The target is a DoxX family membrane protein from Corynebacterium. The site combines helices and loops, with many lysines and arginines alongside a few hydrophobic and acidic residues.

Target sequence: MSMQIPESVRLAAVLVPLAGVGALHFPPKTARVVDRLIPEFLPGPKRAWTVGSGVIEVGTAAALLMPRTRSAAATVAAVLLTALWVGNIKMAWDWRGKSPSKRAIAYGRLPLQIPLIAAARSLR

Starting binder, a 116-residue nanobody: QVQLVESGGGLVRTGGSLRLSCAASGSTSGIFSAKWYRQAPGLQREWIATIDAFDTVYYASSVEGRFTGSRENEETVYLYLNNLEPEDTAVYYCEVFYAPTGNSYWGQGTQVTVSS

The predicted pose of the binder on its target:
């Protein structure tokens, strides 16, 4: 059964994590963690991908705040969140034999991403 | 192919110190996290330390306060062994984890021998 969720709740559910995660791409300590997550097959320096994706994520969050650009930004957010979810599924599979704490992180976040993707798609 | 080389082991007297090194090559990614283990003759392998992605280090109670782990750079981590006792005699292993691939790699081990 579909729930009636207000636009402001759906917007915050996408905007806040996108802005927060995107912002973490810039301080040196957290940027190094992000660098270590960049797929090996991507060309160029890992830092360039970290900075570039951070700019896109923060920019998308800012565009979500503006009604004129919200639909376009929601599409970008949906694509980003879907790509992240696919990546996290691969990580969950690769981590299936790891410690209980690693498995809890890898598995637990997968279901939480479905409502986020749905929220982003609903704002298009 | 990732190659992992442990080094820094050797023979040392009780109360002595050693610095173990774990150096990785062959990957464009940095080490995401690393773990140190040891195995004494006739015993099971024992976890002794973890260096996580944020460079926070966790220790087994048997070594806390005496051993210190650190990350030097994206390819190298250290384990400082201080106040060594004969019971610390073991082969010490490093395991490194790369998050993009999900792969872990182990070194050959480095022998630490603590004499009375």
């Amino acid at each position: 059964m579909s729930m009636q969720i207000p636009e402001s709740v759906r917007l915050a559910a996408v905007l806040v994590p996108l802005a927060g995660v995107g912002a973490l791409h810039f301080p040196p300590k957290t940027a190094r963690v992000v660098d270590r997550l960049i797929p090996e097959f991507l060309p160029g320096p890992k830092r360039a991908w970290t900075v570039g994706s951070g700019v896109i994520e923060v920019g998308t969050a800012a565009a979500l705040l503006m009604p004129r650009t919200r639909s376009a930004a929601a599409t970008v957010a949906a694509v980003l969140l879907t790509a992240l979810w696919v990546g996290n599924i691969k990580m969950a599979w690769d981590w299936r034999g790891k410690s209980p704490s690693k498995r809890a992180i890898a598995y637990g976040r997968l279901p939480l991403q479905i409502p986020l993707i749905a929220a982003a798609r609903s704002l298009r | 192919q990732v190659q992992l080389v442990e080094s820094g082991g050797g023979l040392v007297r009780t109360g002595g110190s050693l610095r173990l090194s774990c150096a990785a090559s062959g990957s464009t990614s940095g080490i995401f996290s690393a773990k140190w283990y040891r195995q004494a003759p006739g015993l099971q392998r024992e976890w002794i330390a973890t260096i996580d992605a944020f460079d926070t280090v966790y220790y087994a109670s048997s070594v806390e306060g005496r051993f210190t782990g650190s990350r030097e750079n994206e390819e190298t981590v250290y384990l400082y062994l201080n106040n060594l006792e004969p019971e610390d005699t073991a082969v010490y292993y490093c395991e490194v984890f790369y998050a993009p691939t999900g792969n872990s790699y182990w070194g050959q081990g480095t022998q630490v021998t603590v004499s009375s």

All structures and changes in binding here are computed, not measured. Numbering runs sequentially along each chain, following no antibody scheme. Each trial edits the reference, the best design so far, and residues are the binder's unless marked as the target's.

## Trial 1

T28 grazes target E40 and K46, A53's backbone hydrogen-bonds to target R36, and F97 rests against target W95. What do T28K, A53T and F97D do to engagement?

Result: Much weaker engagement is predicted. No reliable binding arrangement emerges, so contacts cannot apportion blame.

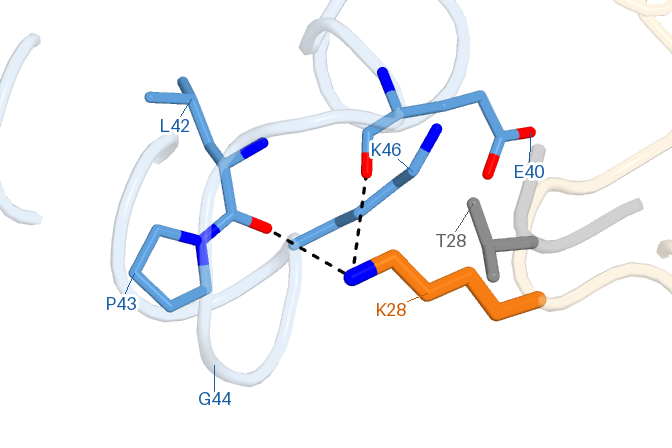
T28K near target E40 and K46, with the old side chain gray, the new orange and target residues blue. Here and below, any dashes link polar atoms that lie close in one sampled model; the discussion ignores those that don't recur across predictions.

## Trial 2

In CDR3, P100 lies against target R36 and L37. Does P100Q improve affinity?

Result: No, predicted affinity drops. Glutamine touches target P39 instead, apparently a poor exchange.

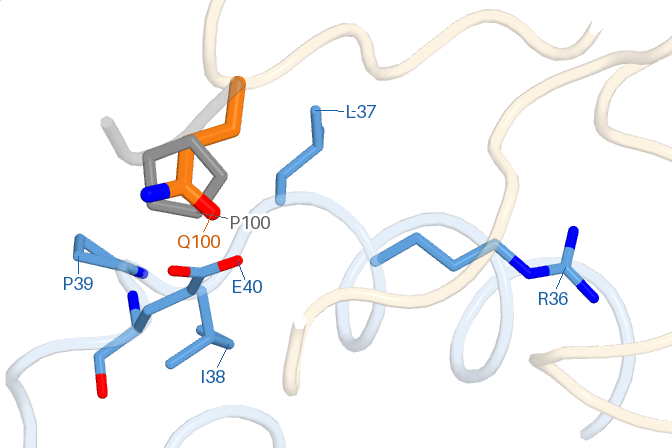
P100Q near target R36, L37 and P39.

## Trial 3

How does F97D alone, replacing the CDR3 ring against target W95, affect affinity?

Result: Computed affinity decreases sharply. Aspartate finds no stable partner, and P100 loses target R36. The aromatic contact seems to go uncompensated.

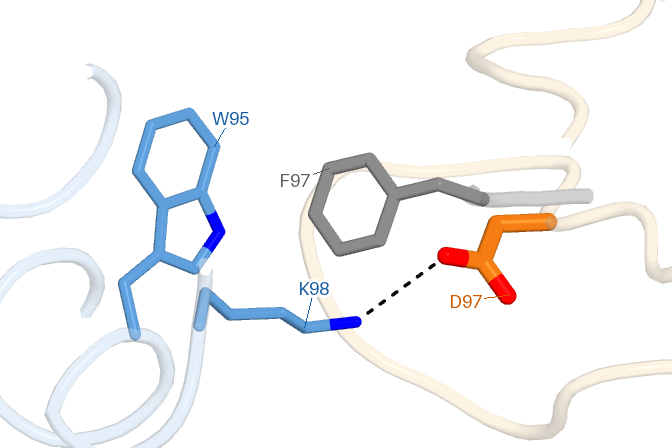
F97D near target W95 and K98.

## Trial 4

T28 skims target E40 and K46, A53 bonds to target R36, and P100 touches target R36 and L37. What follows for engagement from T28K, A53T and P100Q?

Result: Weaker engagement is expected. K28 stays peripheral, T53 touches target V33 and adds a bond to target R36, and Q100 meets target L37 and P39. The additions apparently cannot offset replacing proline.

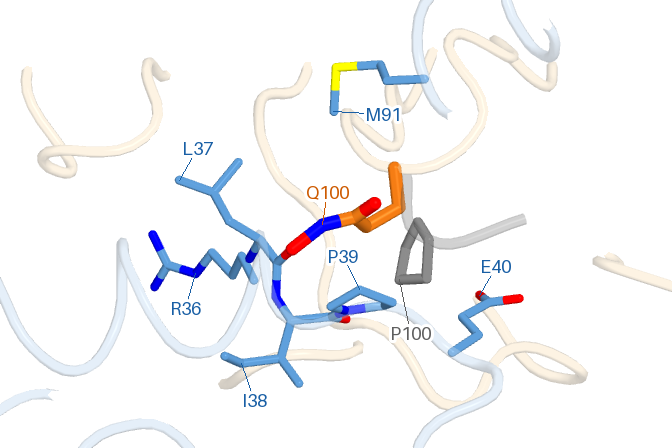
P100Q near target L37, P39 and M91.

## Trial 5

In CDR1, S27 hydrogen-bonds to target E40. Does S27A raise affinity?

Result: No, modelled affinity falls. Alanine lacks the bonding hydroxyl, which may have steadied this arrangement. Although Y98 picks up target E40, S29 loses its bond there and P100 leaves target R36 and L37.

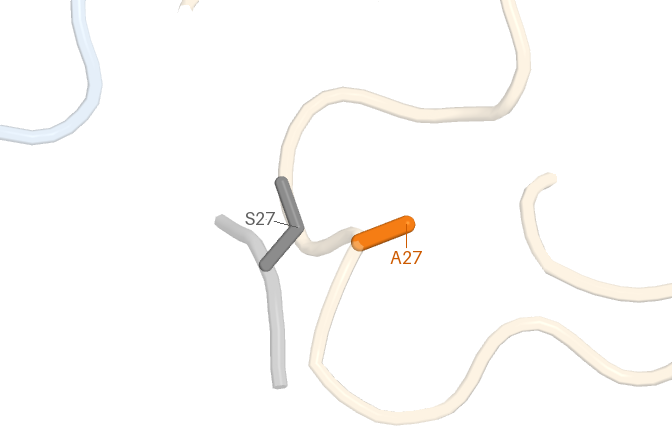
S27A, with the old binder overlaid on the new pose.

## Trial 6

F97 contacts target W95, P100 contacts target R36 and L37, and G102 brushes target K98. How do F97D, P100Q and G102A, all in CDR3, affect affinity?

Result: Predicted affinity increases, and this becomes the reference. D97 forms salt bridges with target K98 and K102. Q100 hydrogen-bonds to the target backbone at R36 and I38, while A102 bonds backbone to backbone with target D94 and leans on target R96. Two edits that hurt separately now find polar partners, perhaps because alanine settles the loop differently.

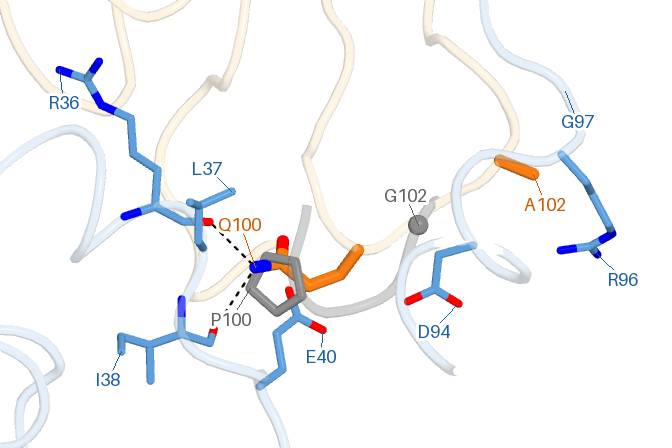
P100Q and G102A near target R36, I38, D94 and R96.

## Trial 7

A53 bonds to target R36, D55 forms a salt bridge with it, and A102 holds target D94 and R96. What do A53I, D55Y and A102Q mean for engagement?

Result: Far weaker engagement is predicted. I53 touches target V33, Y55 bonds to target R36, and Q102 bonds to target R96. These probably cannot replace the salt bridge and two backbone bonds.

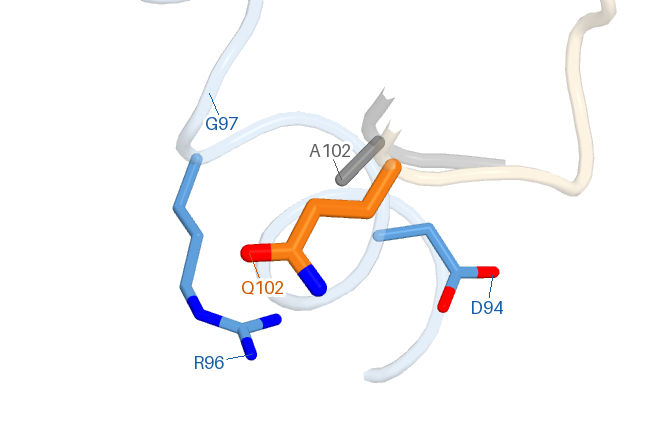
A102Q near target D94, R96 and G97.

## Trial 8

A102 contacts target D94 and R96. Does reverting it with A102G improve affinity?

Result: No, computed affinity drops steeply. Glycine's backbone bonds to target K102 instead, D97 loses target K98, and F32 loses target W95. This isolates alanine's methyl group, which likely matters through both packing and restraining the loop.

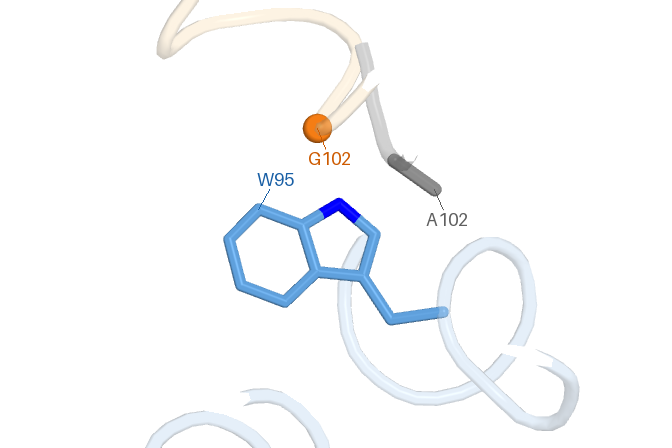
A102G near target W95, with the old binder overlaid on the new pose.

## Trial 9

S27 bonds to target E40, F54 covers target V33, and Y98's backbone bonds to target K98. What effect do S27R, F54L and Y98T have on affinity?

Result: Modelled affinity decreases. L54 and T98 preserve their contacts, but R27 has no lasting partner and S29 also loses its bond to target E40, plausibly loosening CDR1.

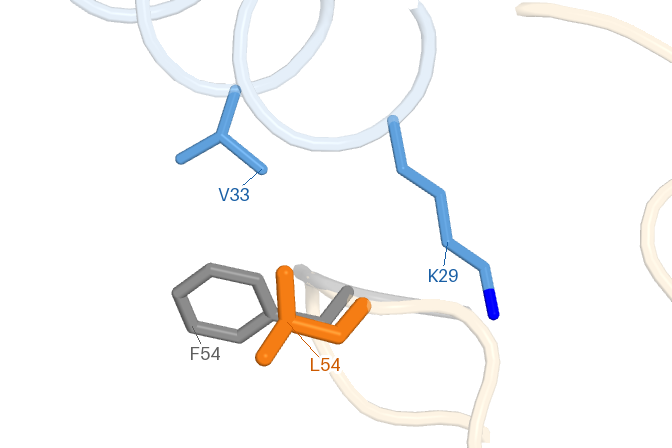
F54L near target K29 and V33.

## Trial 10

I31 grazes target R36, S33 bonds to target K102, and A102 holds target D94 and R96. How does engagement respond to I31P, S33N and A102G?

Result: Much weaker engagement is expected, with no dependable pose. A102G, already damaging alone, probably contributes.

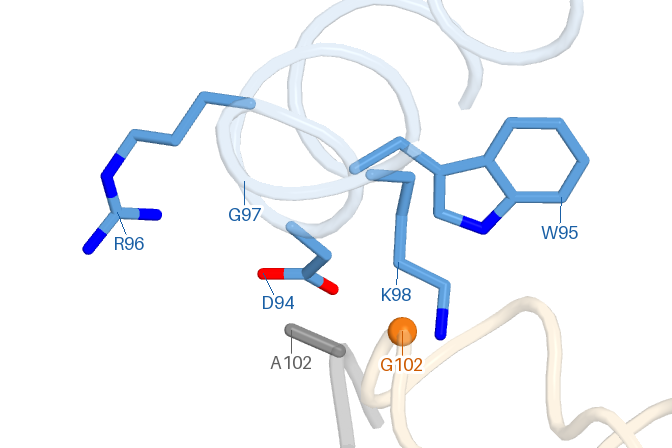
A102G near target D94, R96 and K98.

## Trial 11

I31 skims target R36, F32 sits against target L37 and W95, and Q100 bonds to target R36 and I38. Do I31R, F32A and Q100N improve affinity?

Result: No, predicted affinity plunges, and the binder's placement is uncertain. Charge repulsion, lost aromatic packing and a shorter amide side chain are all possible causes.

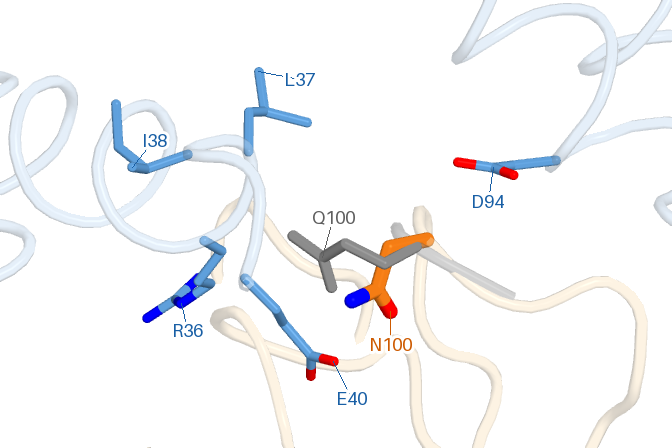
Q100N overlaid on the earlier pose, near target R36, I38 and E40.

## Trial 12

G30 brushes target R36, D97 pairs with target K98 and K102, and Y98's backbone bonds to target K98. How do G30A, D97V and Y98V affect affinity?

Result: Computed affinity decreases greatly, leaving no trustworthy pose. Valine cannot form aspartate's salt bridges, a plausible cause that is not isolated here.

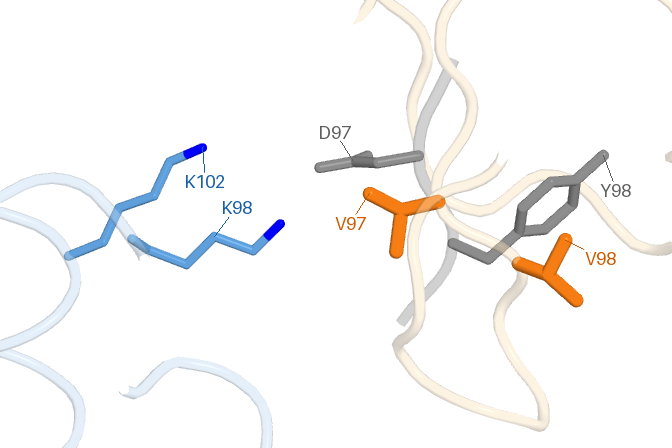
D97V and Y98V near target K98 and K102.

## Trial 13

In CDR1, I31 scarcely reaches target R36. What does I31P alone do to engagement?

Result: Far weaker engagement is predicted, without a settled pose. So faint a contact hardly explains this; proline may distort the loop by restricting its backbone and removing an amide hydrogen.

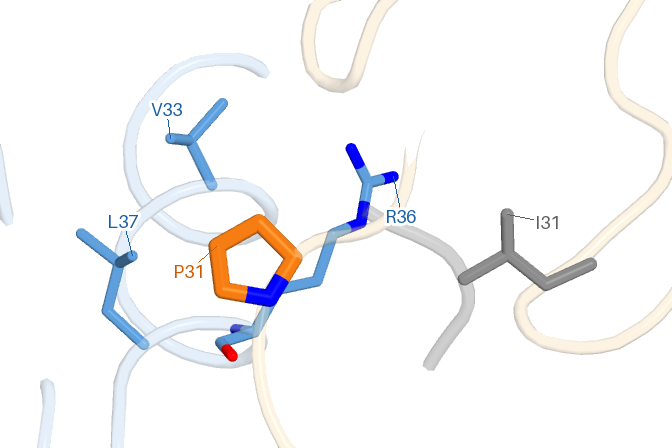
I31P overlaid on the earlier pose, near target V33, R36 and L37.

## Trial 14

Neighbouring G30 also only grazes target R36. Does G30Y improve affinity?

Result: Yes, modelled affinity improves, and Y30 joins the reference. Tyrosine lies against target D35, R36 and K46, probably covering surface that glycine leaves open. D55 gains a salt bridge with target R32, while S27 releases target E40.

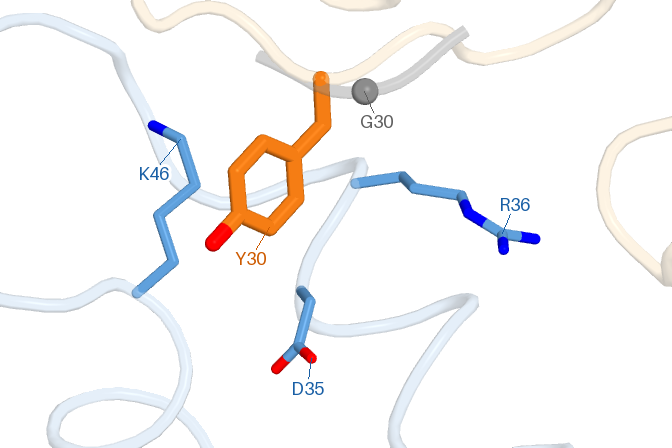
G30Y near target D35, R36 and K46.

## Trial 15

S27 now lacks a stable partner, T28 brushes target K46, and A53's backbone bonds to target R36. What effect do S27A, T28K and A53T have on affinity?

Result: Predicted affinity increases, and all three enter the reference. K28's backbone bonds to target K46 and T53 retains the backbone bond, though S29 loses its bond to target E40. S27A may be tolerable now because serine's bond is already gone. No single edit can be credited.

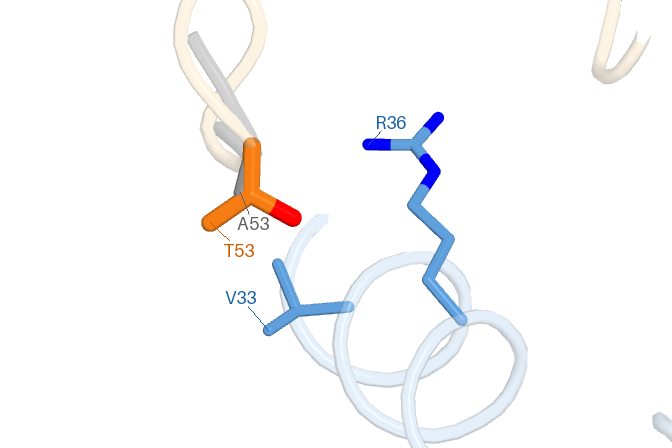
A53T near target V33 and R36.

## Trial 16

T53 bonds to target R36, D97 pairs with target K98, and Q100 bonds to target R36 and I38. What follows for engagement from T53P, D97F and Q100P?

Result: Much weaker engagement is expected. P53 keeps the backbone bond, F97 meets target W95, and P100 touches target P39. This packing seemingly cannot replace CDR3's polar network, including backbone bonds lost at Y98 and A99.

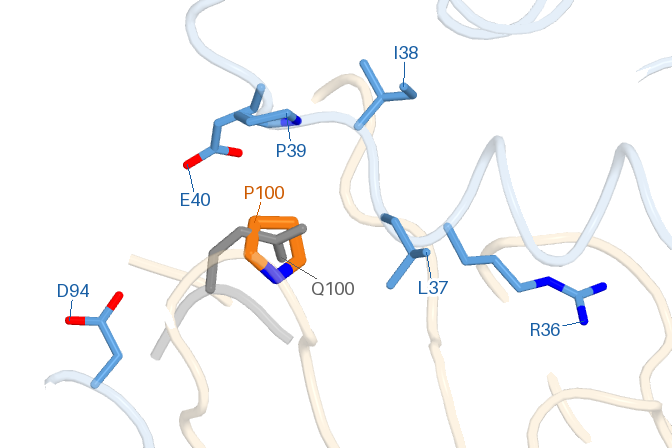
Q100P near target R36, I38 and P39.

## Trial 17

F54 covers target V33, Y98 bonds to target K98, and A99 touches target L37 while its backbone bonds to target W95. Do F54S, Y98Q and A99V raise affinity?

Result: No, computed affinity falls heavily, with no reliable placement. Removing two aromatic rings or crowding position 99 could be responsible.

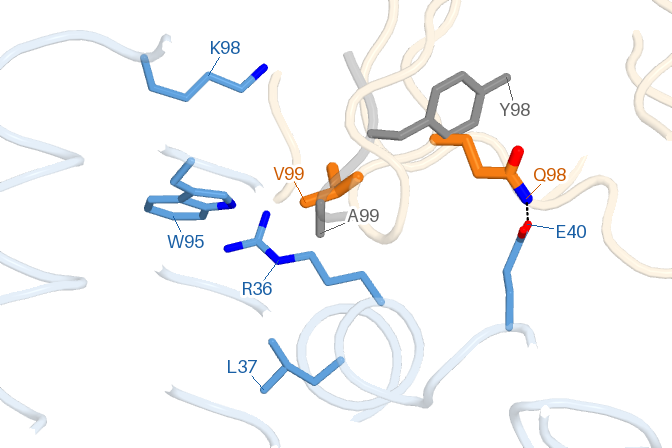
A99V and Y98Q near target L37, W95 and K98.

## Trial 18

I31 skims target R36, D55 bridges target R32 and R36, and T101's backbone bonds to target K98. How do I31V, D55E and T101W affect affinity?

Result: Modelled affinity decreases sharply. The edited positions keep their contacts, which therefore explain little. Added bulk may shift the binder, since K28 loses its bond to target K46 and Q100 its bond to target R36.

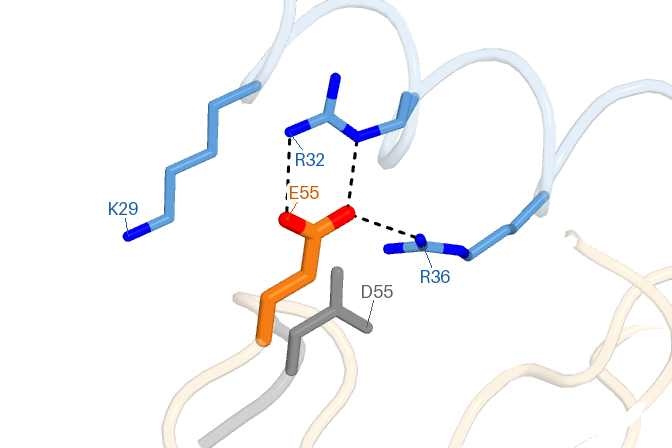
D55E near target K29, R32 and R36.

## What the target wants

The best design comes from trial 15 and carries S27A, T28K, G30Y, A53T, F97D, P100Q and G102A. It is predicted to bind far better than the start, with a confidently modelled interface.

Final sequence: QVQLVESGGGLVRTGGSLRLSCAASGAKSYIFSAKWYRQAPGLQREWIATIDTFDTVYYASSVEGRFTGSRENEETVYLYLNNLEPEDTAVYYCEVDYAQTANSYWGQGTQVTVSS

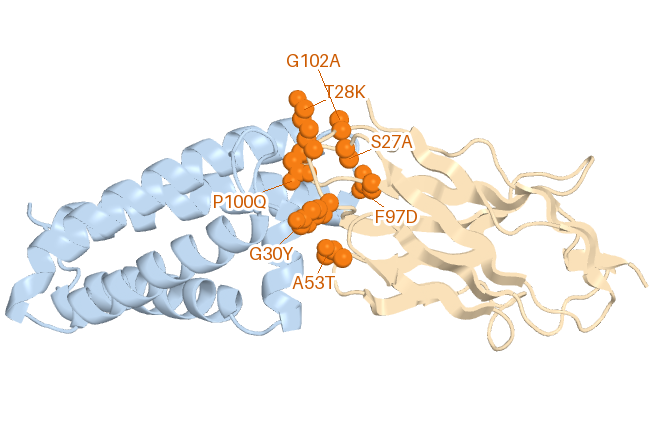
The final complex, with the target pale blue, the binder pale orange and side chains changed from the start as orange spheres.

In CDR3, the predictions favor a combination: aspartate at 97 for target K98, glutamine at 100 for the target backbone at R36 and I38, and alanine at 102 against target D94 and R96. Positions 98, 99 and 101 add backbone bonds.

Elsewhere, they favor tyrosine at 30 across target D35, R36 and K46. The best design also retains aromatic F32 against target L37 and W95, F54 on target V33, and acidic D55 and framework E74 around target R36, although none of these four is tested alone.

The predictions disfavor proline at 31, glycine at 102 alongside D97 and Q100, and either F97D or P100Q by itself. They also disfavor combinations that remove established salt bridges or backbone bonds.